# A nanobody against a YlbF family regulator

The target was a YlbF family regulator from Eubacterium cellulosolvens, or possibly one domain of it.

Target sequence: MDEVTVKLQELINAMKKSEDYVRYRELEAKLNNDPEMRQRIDQYRQRVFDMQQADRDLFEETDYVLHEFNTLLTEQTASDFLDAEGAVCRMIQRVVDAINREVDVKIPRV

Starting nanobody: EVQLVESGGGLVQAGGFLRLSCELRGSTFSTYYVAWFRQAPGKEREFVAGMLTNALYGEFVKGRFTISRDNAKSTVYLQMSSLKPEDTAIYFCARAGLGLSLRDPDNYAYWGRGTQVTVSS

Predicted structure:
């Protein structure tokens, strides 16, 4: 196993021990005991993902979706989970961005 | 064009109360999820409370603040009570955009200029 792989595994372990990741996993485990809420969360996540793939401004549609899911989004457990998931995603993005910035590879022009 | 105008900030003694107002102009108010965030010097913006028909509160609120809305006046209120020096910050109102967490300021499309709240000991 080369040095890069060893250090990568150390980084991954540190990320899994982070406060954000531990919180996310605790909230995920709580939702495993509430499959109806988990299904509604997954419906909302899919709806947001689909809208983000649309290449247009969707302000009215955004307001409609937030209204449709208002009860879910204002329920404490669901809100805590979505916030914790966002925090983990931001942590991962910071790591990816740092790697891309510091280990730069110039892309040839065609 | 959507505009958000905060008012009602000021200086208040610890244990006191204050009501912030956020007026939304130029759009249908009743369809917008509106939230209050706060930012103390040197800190990131922190979710305080938000609502459309139901309310969501930040963890630090613990029943001290109440968000409400008056659709006839196109206004969202933040009633703050039991104020502490730690509540000193600029308070912003914002209209939600698309995103998973309603507590994440990056998921908000329009922002007011903010109103200063200062709580003296």

The site lay on helices, mainly between the target's Tyr44 and Arg90, and mixed nonpolar patches with acidic residues such as Asp63, Asp80 and Asp83. Residues were numbered sequentially along each chain, not by an antibody scheme. Every structure and binding effect here was a computed prediction, not a measurement. Each step was made on, and compared with, the best design so far, called the template.

## CDR2 and the helix around the target's Asn70

As for step 1, N54L with A55I, the binder ended up binding far worse in the prediction. Its Asn54 had rested against the target's Thr74, and leucine reached Thr71 as well, while position 55 only grazed Thr74 before and after. These contacts did not explain the drop.

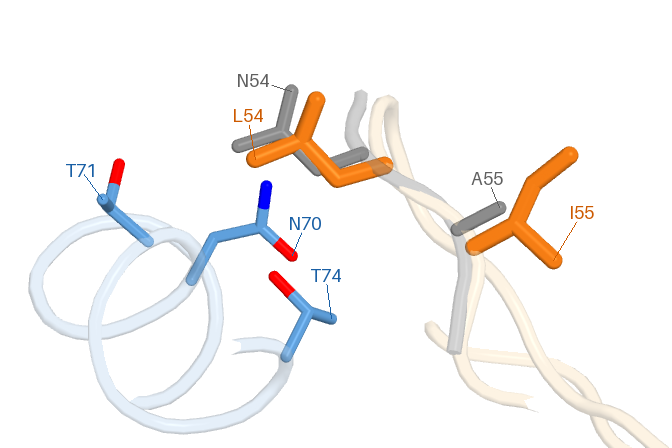
N54L and A55I beside the target's Asn70, Thr71 and Thr74, with old side chains gray, new ones orange and target residues blue. Dashes in these pictures mark polar contacts in a single prediction; the text goes by what most predictions agree on, which may be fewer bonds.

With T31F, Y33L and T53I in place in step 2, predicted binding fell sharply. The variant could not be placed reliably on the target. The binder's Thr31 and Tyr33 had made only glancing contact, but Thr53 had hydrogen-bonded to the target's Asn70, which an isoleucine side chain cannot do. Any of the three might have been responsible.

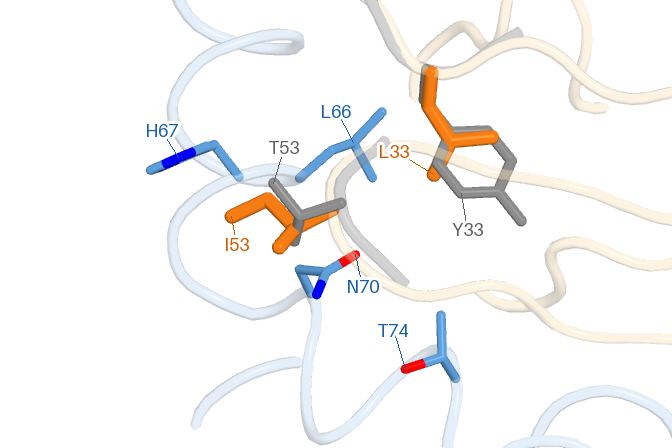
T53I and Y33L with the target's Leu66, His67, Asn70 and Thr74.

Looking at step 3, N54F with L56R, the computed binding verdict was strongly unfavorable. The binder's Asn54 and Leu56 had both leaned on the target's Thr74, with Leu56 also touching Ser79. Two larger side chains may have crowded this spot, but no trustworthy pose emerged to show it.

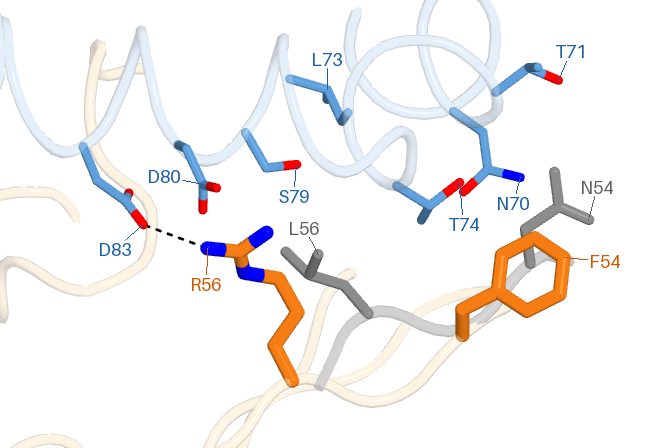
L56R and N54F near the target's Asn70, Thr74, Ser79 and Asp80.

## CDR3 and its neighboring loops

In terms of predicted binding, L98Y with L102D in step 4 made the binder far inferior to the template. Its Leu98 had lain against the target's Val48, Met51 and Gln52, and Leu102 against Leu73. The new binding mode was uncertain, though putting a charge against a leucine would plausibly be costly.

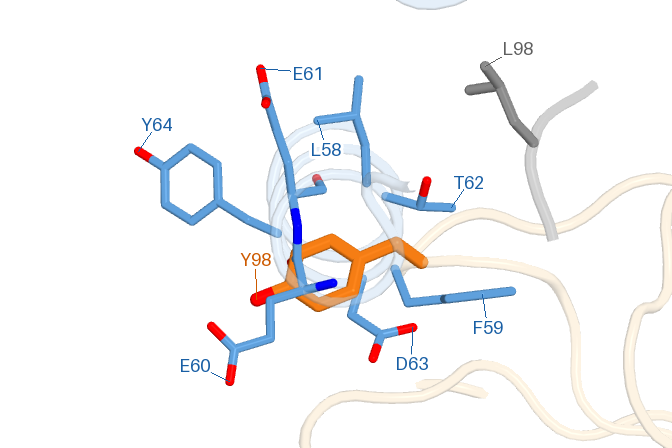
L98Y, laid onto the template's pose, near the target's Leu58, Phe59 and Thr62.

As for step 5, A55I with R103H, the binder was predicted to bind worse. Its Arg103 had formed a salt bridge with the target's Asp80 and a hydrogen bond to Ser79, despite the like charge of Arg23 nearby. Shorter and mostly neutral, histidine kept only the contact with Asp83. Since the binder's Ile55 hardly met the target, the lost polar bonds seemed the likelier cause.

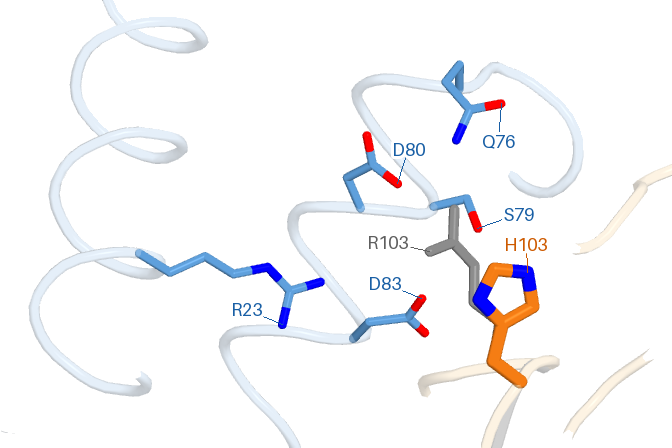
R103H among the target's Arg23, Ser79, Asp80 and Asp83.

With L52N and Y110H in place in step 6, predicted binding rose. The binder's Leu52 had simply rested on the target's His67 and Asn70, whereas asparagine hydrogen-bonded to Asn70 and the backbone of Leu66. The binder's Thr53 gave up its own bond to Asn70, and His110 met the target's Phe59 as tyrosine had. An amide probably suited this polar spot, though its effect was not isolated. Both replacements entered the template.

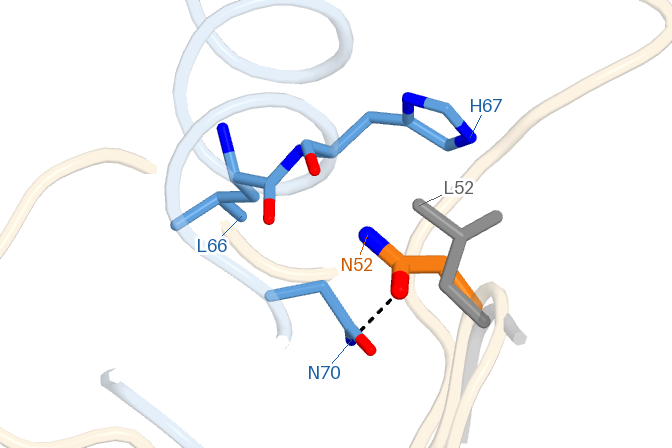
L52N with the target's Leu66, His67 and Asn70.

Looking at step 7, Y32K with L98K, the predicted verdict was unfavorable. The binder's Lys32 added a salt bridge to the target's Asp63, which tyrosine had only touched. Lys98 bonded to the backbone of the target's Met51 but lost leucine's contacts with Val48 and Thr62. The new polar bonds may not have repaid that lost packing.

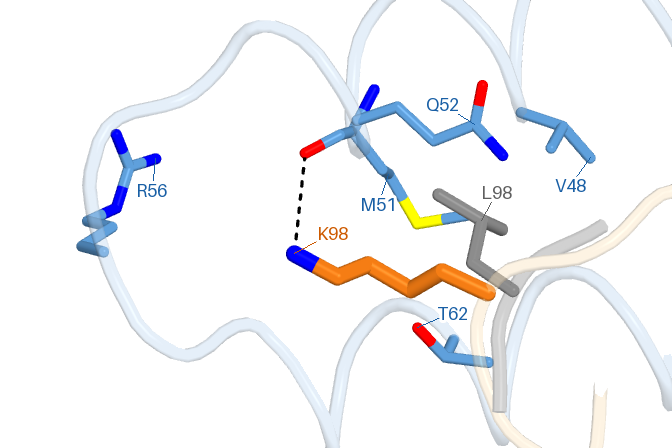
L98K beside the target's Val48, Met51, Gln52 and Thr62.

In terms of modelled binding, L98Y with D104W in step 8 left the binder inferior to the template. Its Tyr98 kept the target's Met51 and bonded to the backbone of Leu58, but left Val48, Gln52 and Thr62. The binder's Asp104 had sat against the target's Arg90. Tryptophan spread onto Gly86 and Ala87 and hydrogen-bonded to Asp83, while the binder's Ser101 lost its bond there. As with lysine, leaving the target's Val48 may have hurt.

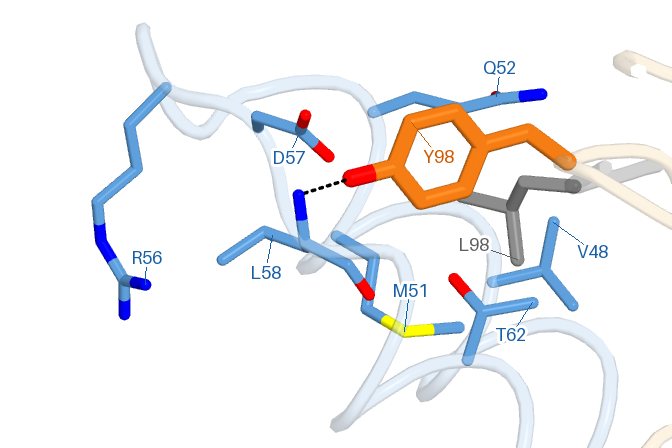
L98Y among the target's Val48, Met51, Gln52, Leu58 and Thr62.

As for step 9, F29S, L100I and R103D, the binder ended up with far worse predicted binding. Its pose was too uncertain to read. The binder's Phe29 had held no steady contact, while Leu100 had covered the target's Arg45, Val48 and Glu85. Reversing the binder's charge at 103, beside the target's Asp80 and Asp83, was a plausible source of repulsion.

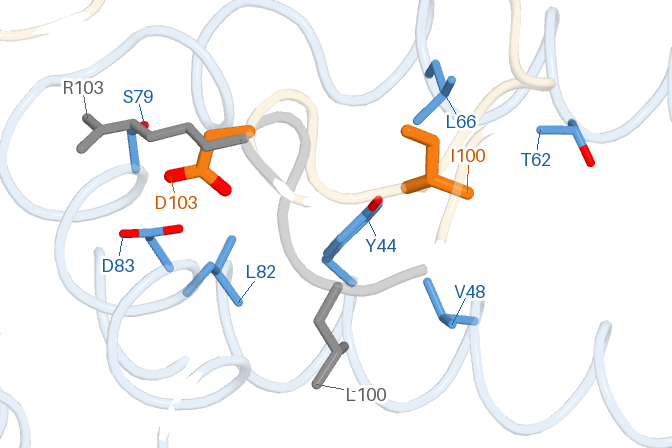
R103D and L100I, laid onto the template's pose, near the target's Tyr44, Val48, Ser79 and Asp83.

With F29D, T53V and R103I in place in step 10, computed binding fell. The binder's previously unengaged position 29 now put a negative charge near the target's Asp63. Val53 sat closer against the target's His67 and Asn70 than threonine had, but Ile103, like histidine, lost the bonds to Ser79 and Asp80. Both charge changes looked ill suited to this acidic surface.

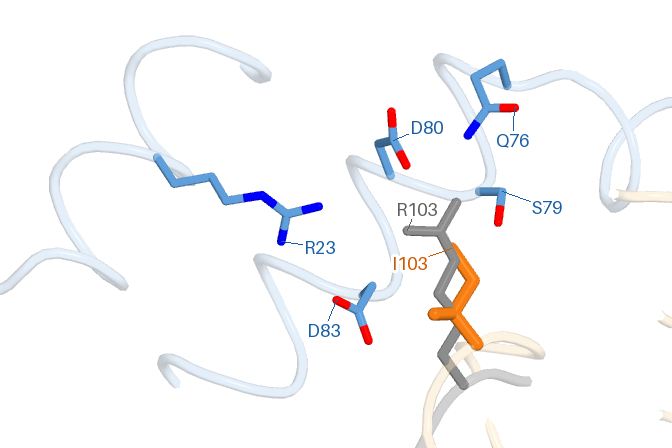
R103I with the target's Arg23, Ser79, Asp80 and Asp83.

## CDR1 and the helix around the target's Asp83

Looking at step 11, Y33L with S101V, the modelled verdict was strongly unfavorable. The binder's Tyr33 had pressed against the target's Leu66, which leucine merely brushed. Val101 stayed against the target's Asp83 but lacked serine's hydroxyl to bond with it. The binder's Leu102 also lost the target's Leu66, and Arg103 its bond to Ser79, suggesting a wider disturbance of CDR3.

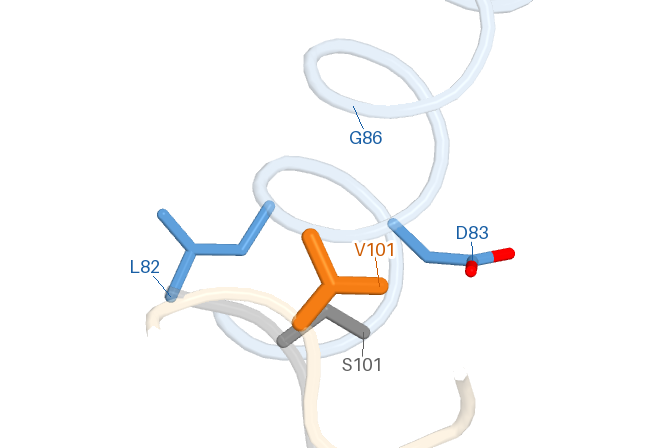
S101V beside the target's Leu82, Asp83 and Gly86.

In terms of predicted binding, F29S with Y32P in step 12 made the binder superior to the template. Its Ser29 hydrogen-bonded to the target's Glu60, where phenylalanine had found no steady partner. Pro32 largely gave up tyrosine's contact with the target's Asp63, but the binder's Ser30 now bonded to that aspartate, and the Thr31 backbone to the target's His67. CDR1 seemed to have resettled, perhaps helped by proline's rigidity. F29S had also been present in step 9, so it was no guarantee by itself. Both replacements were carried forward.

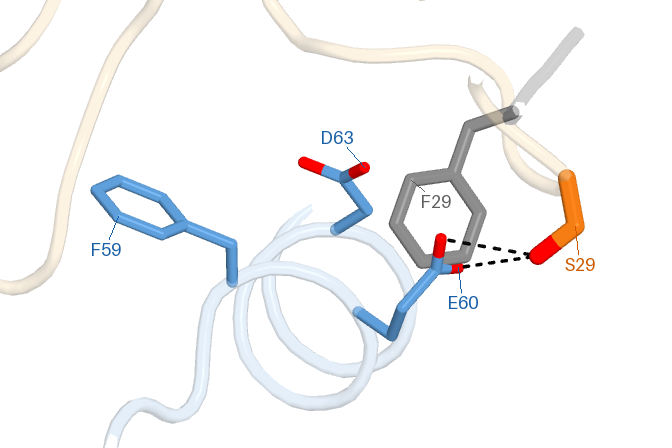
F29S near the target's Phe59, Glu60 and Asp63.

As for step 13, Y33F, V34M and S101Y, the binder ended up binding better in the prediction. Its Tyr101 traded serine's bond to the target's Asp83 for one to Glu85 and laid its ring across Leu82 and Gly86. The binder's Arg103 gained a salt bridge to the target's Asp83. Phe33, like tyrosine just before it, only skimmed the target, and position 34 stayed out of steady contact. Tyr101 was the most visible explanation, but all three changed together and all joined the template.

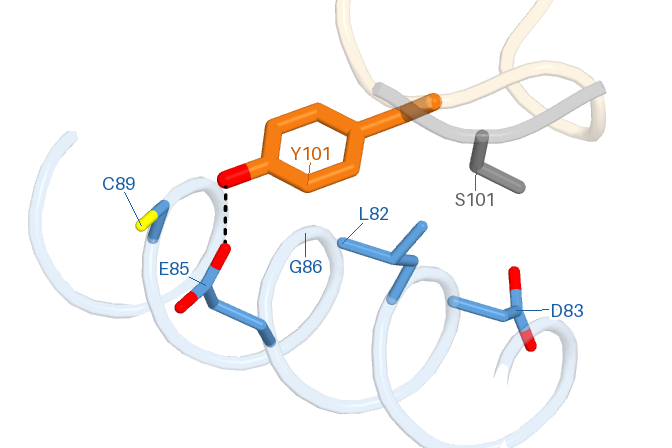
S101Y along the target's Leu82, Asp83, Glu85 and Gly86.

## Polar and nonpolar contacts across the three loops

With N54H and A109M in place in step 14, predicted binding fell. The binder's Asn54 had by then bonded to the target's Asn70 through both side chain and backbone, and histidine kept only the backbone bond. Met109 lost alanine's contact with the target's Phe59. Either loss could have mattered.

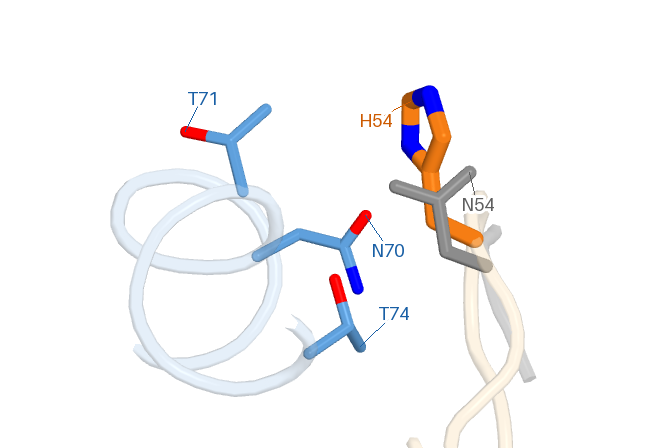
N54H with the target's Asn70, Thr71 and Thr74.

Looking at step 15, T53I, R95A and Y101R, the computed verdict was strongly unfavorable. The binder's Ile53 touched the target's His67 and Asn70 but lost threonine's hydrogen bond to His67. Ala95 reached the target's Phe59 but gave up arginine's salt bridge to Asp63. Arg101 lost tyrosine's bond to the target's Glu85 and came near the like charge of Arg90. Each replacement removed a polar link, so the blame could not be divided.

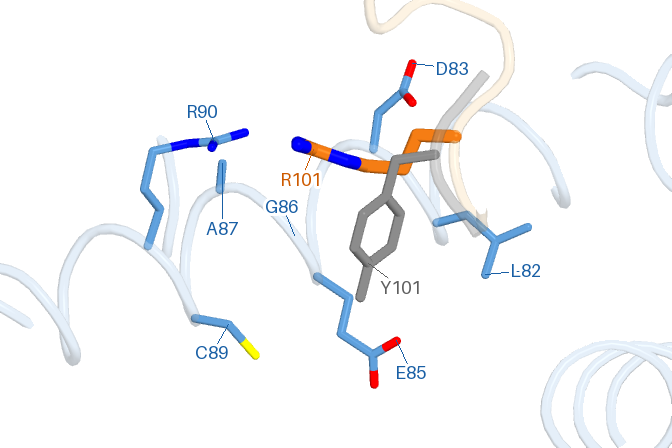
Y101R among the target's Leu82, Asp83, Glu85, Gly86 and Arg90.

In terms of expected binding, S30Y with N54S in step 16 left the binder on par with the template, which was retained. Its Tyr30 exchanged serine's hydrogen bond to the target's Asp63 for added packing on Tyr64. Ser54 preserved asparagine's bonds to the target's Asn70, suggesting that a small polar residue sufficed where leucine, phenylalanine and histidine had accompanied declines.

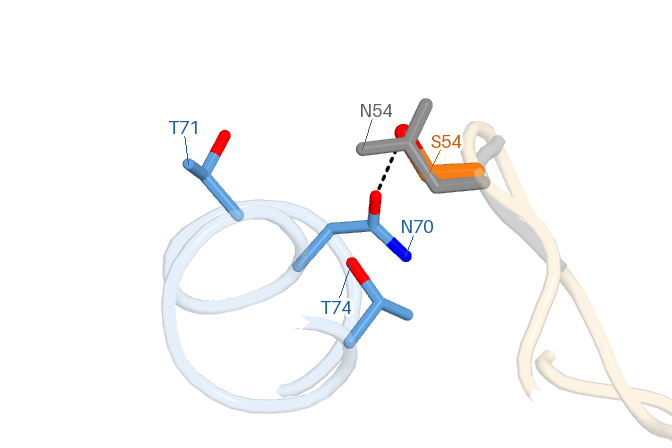
N54S beside the target's Asn70, Thr71 and Thr74.

As for step 17, S29T, S30N and Y101L, the binder was predicted to bind far worse. Its Thr29 now held the target's Glu60 through a backbone bond, and Asn30 touched Asp63 and Tyr64 without serine's hydrogen bond. Leu101 kept the target's Leu82 but lost Glu85 and Gly86. Since the bond from position 30 had been lost without evident cost in step 16, the missing tyrosine was a reasonable suspect.

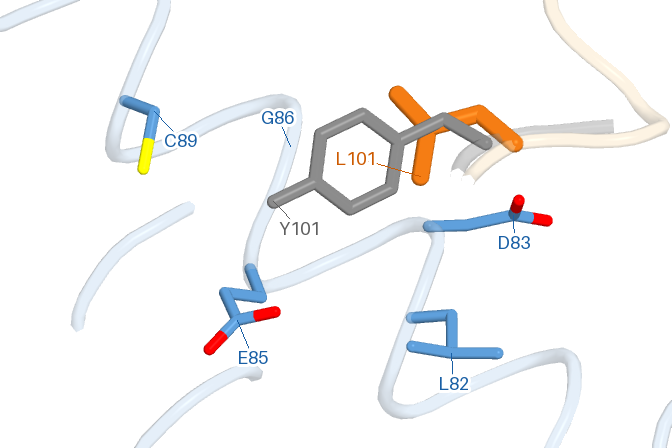
Y101L with the target's Leu82, Glu85 and Gly86.

With G99S and L102I in place in step 18, modelled binding fell. The binder's Ser99 retained glycine's backbone bond to the target's Tyr44, while position 102 shifted from the target's Leu73 to Leu66. A side chain at 99 or earlier branching at 102 may have strained the loop, but the contacts did not settle this.

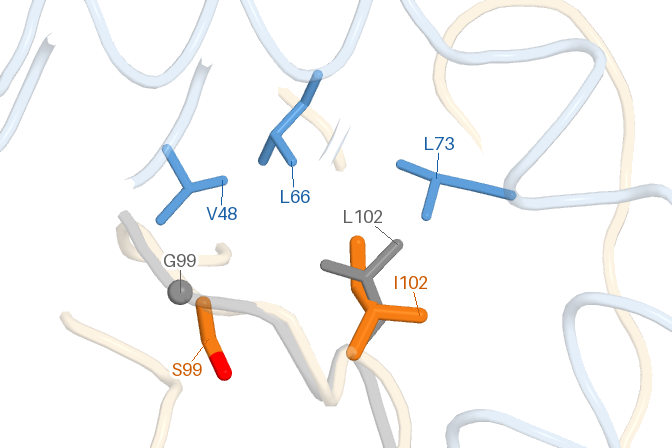
L102I and G99S near the target's Val48, Leu66 and Leu73.

## The whole interface

The best design came from step 13 and carried F29S, Y32P, Y33F, V34M, L52N, S101Y and Y110H. Its predicted binding was far better than the starting nanobody's, and its interface was modelled with confidence.

Final sequence: EVQLVESGGGLVQAGGFLRLSCELRGSTSSTPFMAWFRQAPGKEREFVAGMNTNALYGEFVKGRFTISRDNAKSTVYLQMSSLKPEDTAIYFCARAGLGLYLRDPDNYAHWGRGTQVTVSS

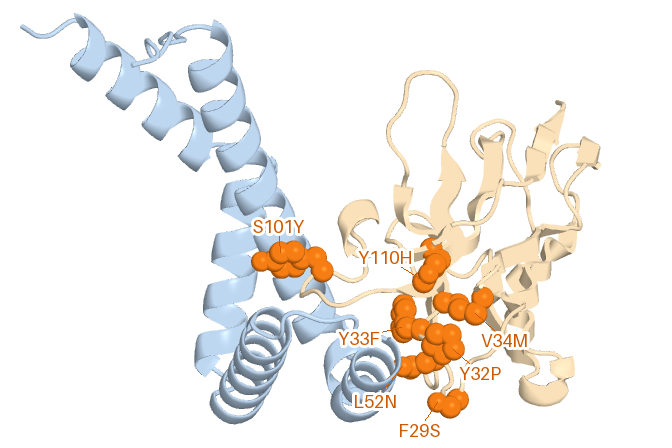
The final complex, with the target pale blue, the binder pale orange and side chains that differ from the start as orange spheres.

Although no replacement was tested alone, the predictions favored a CDR3 with leucines at 98, 100 and 102 against the target's Val48, Met51, Tyr44 and Leu73, and glycine at 99. They favored tyrosine at binder position 101, offering both a ring and a hydroxyl to the target's Leu82 and Glu85. The binder's Arg95 and Arg103 complemented the target's Asp63, Asp80 and Asp83, while Asp104 paired with Arg90. Alanine at 109 and a ring at 110 met the target's Phe59.

In CDR1 and CDR2, the predictions favored small hydrogen-bonding residues: the binder's Ser29, Ser30 and Thr31, alongside Pro32, facing the target's Glu60, Asp63 and His67, and the binder's Asn52, Thr53 and Asn54 facing His67 and Asn70. Tyrosine at 30 and serine at 54 were tolerated together. The computed results argued against bulky or nonpolar replacements at binder positions 53 and 54, aliphatic or positive residues at 101, acids near the target's aspartates, and giving up the binder's Leu98 or Arg103.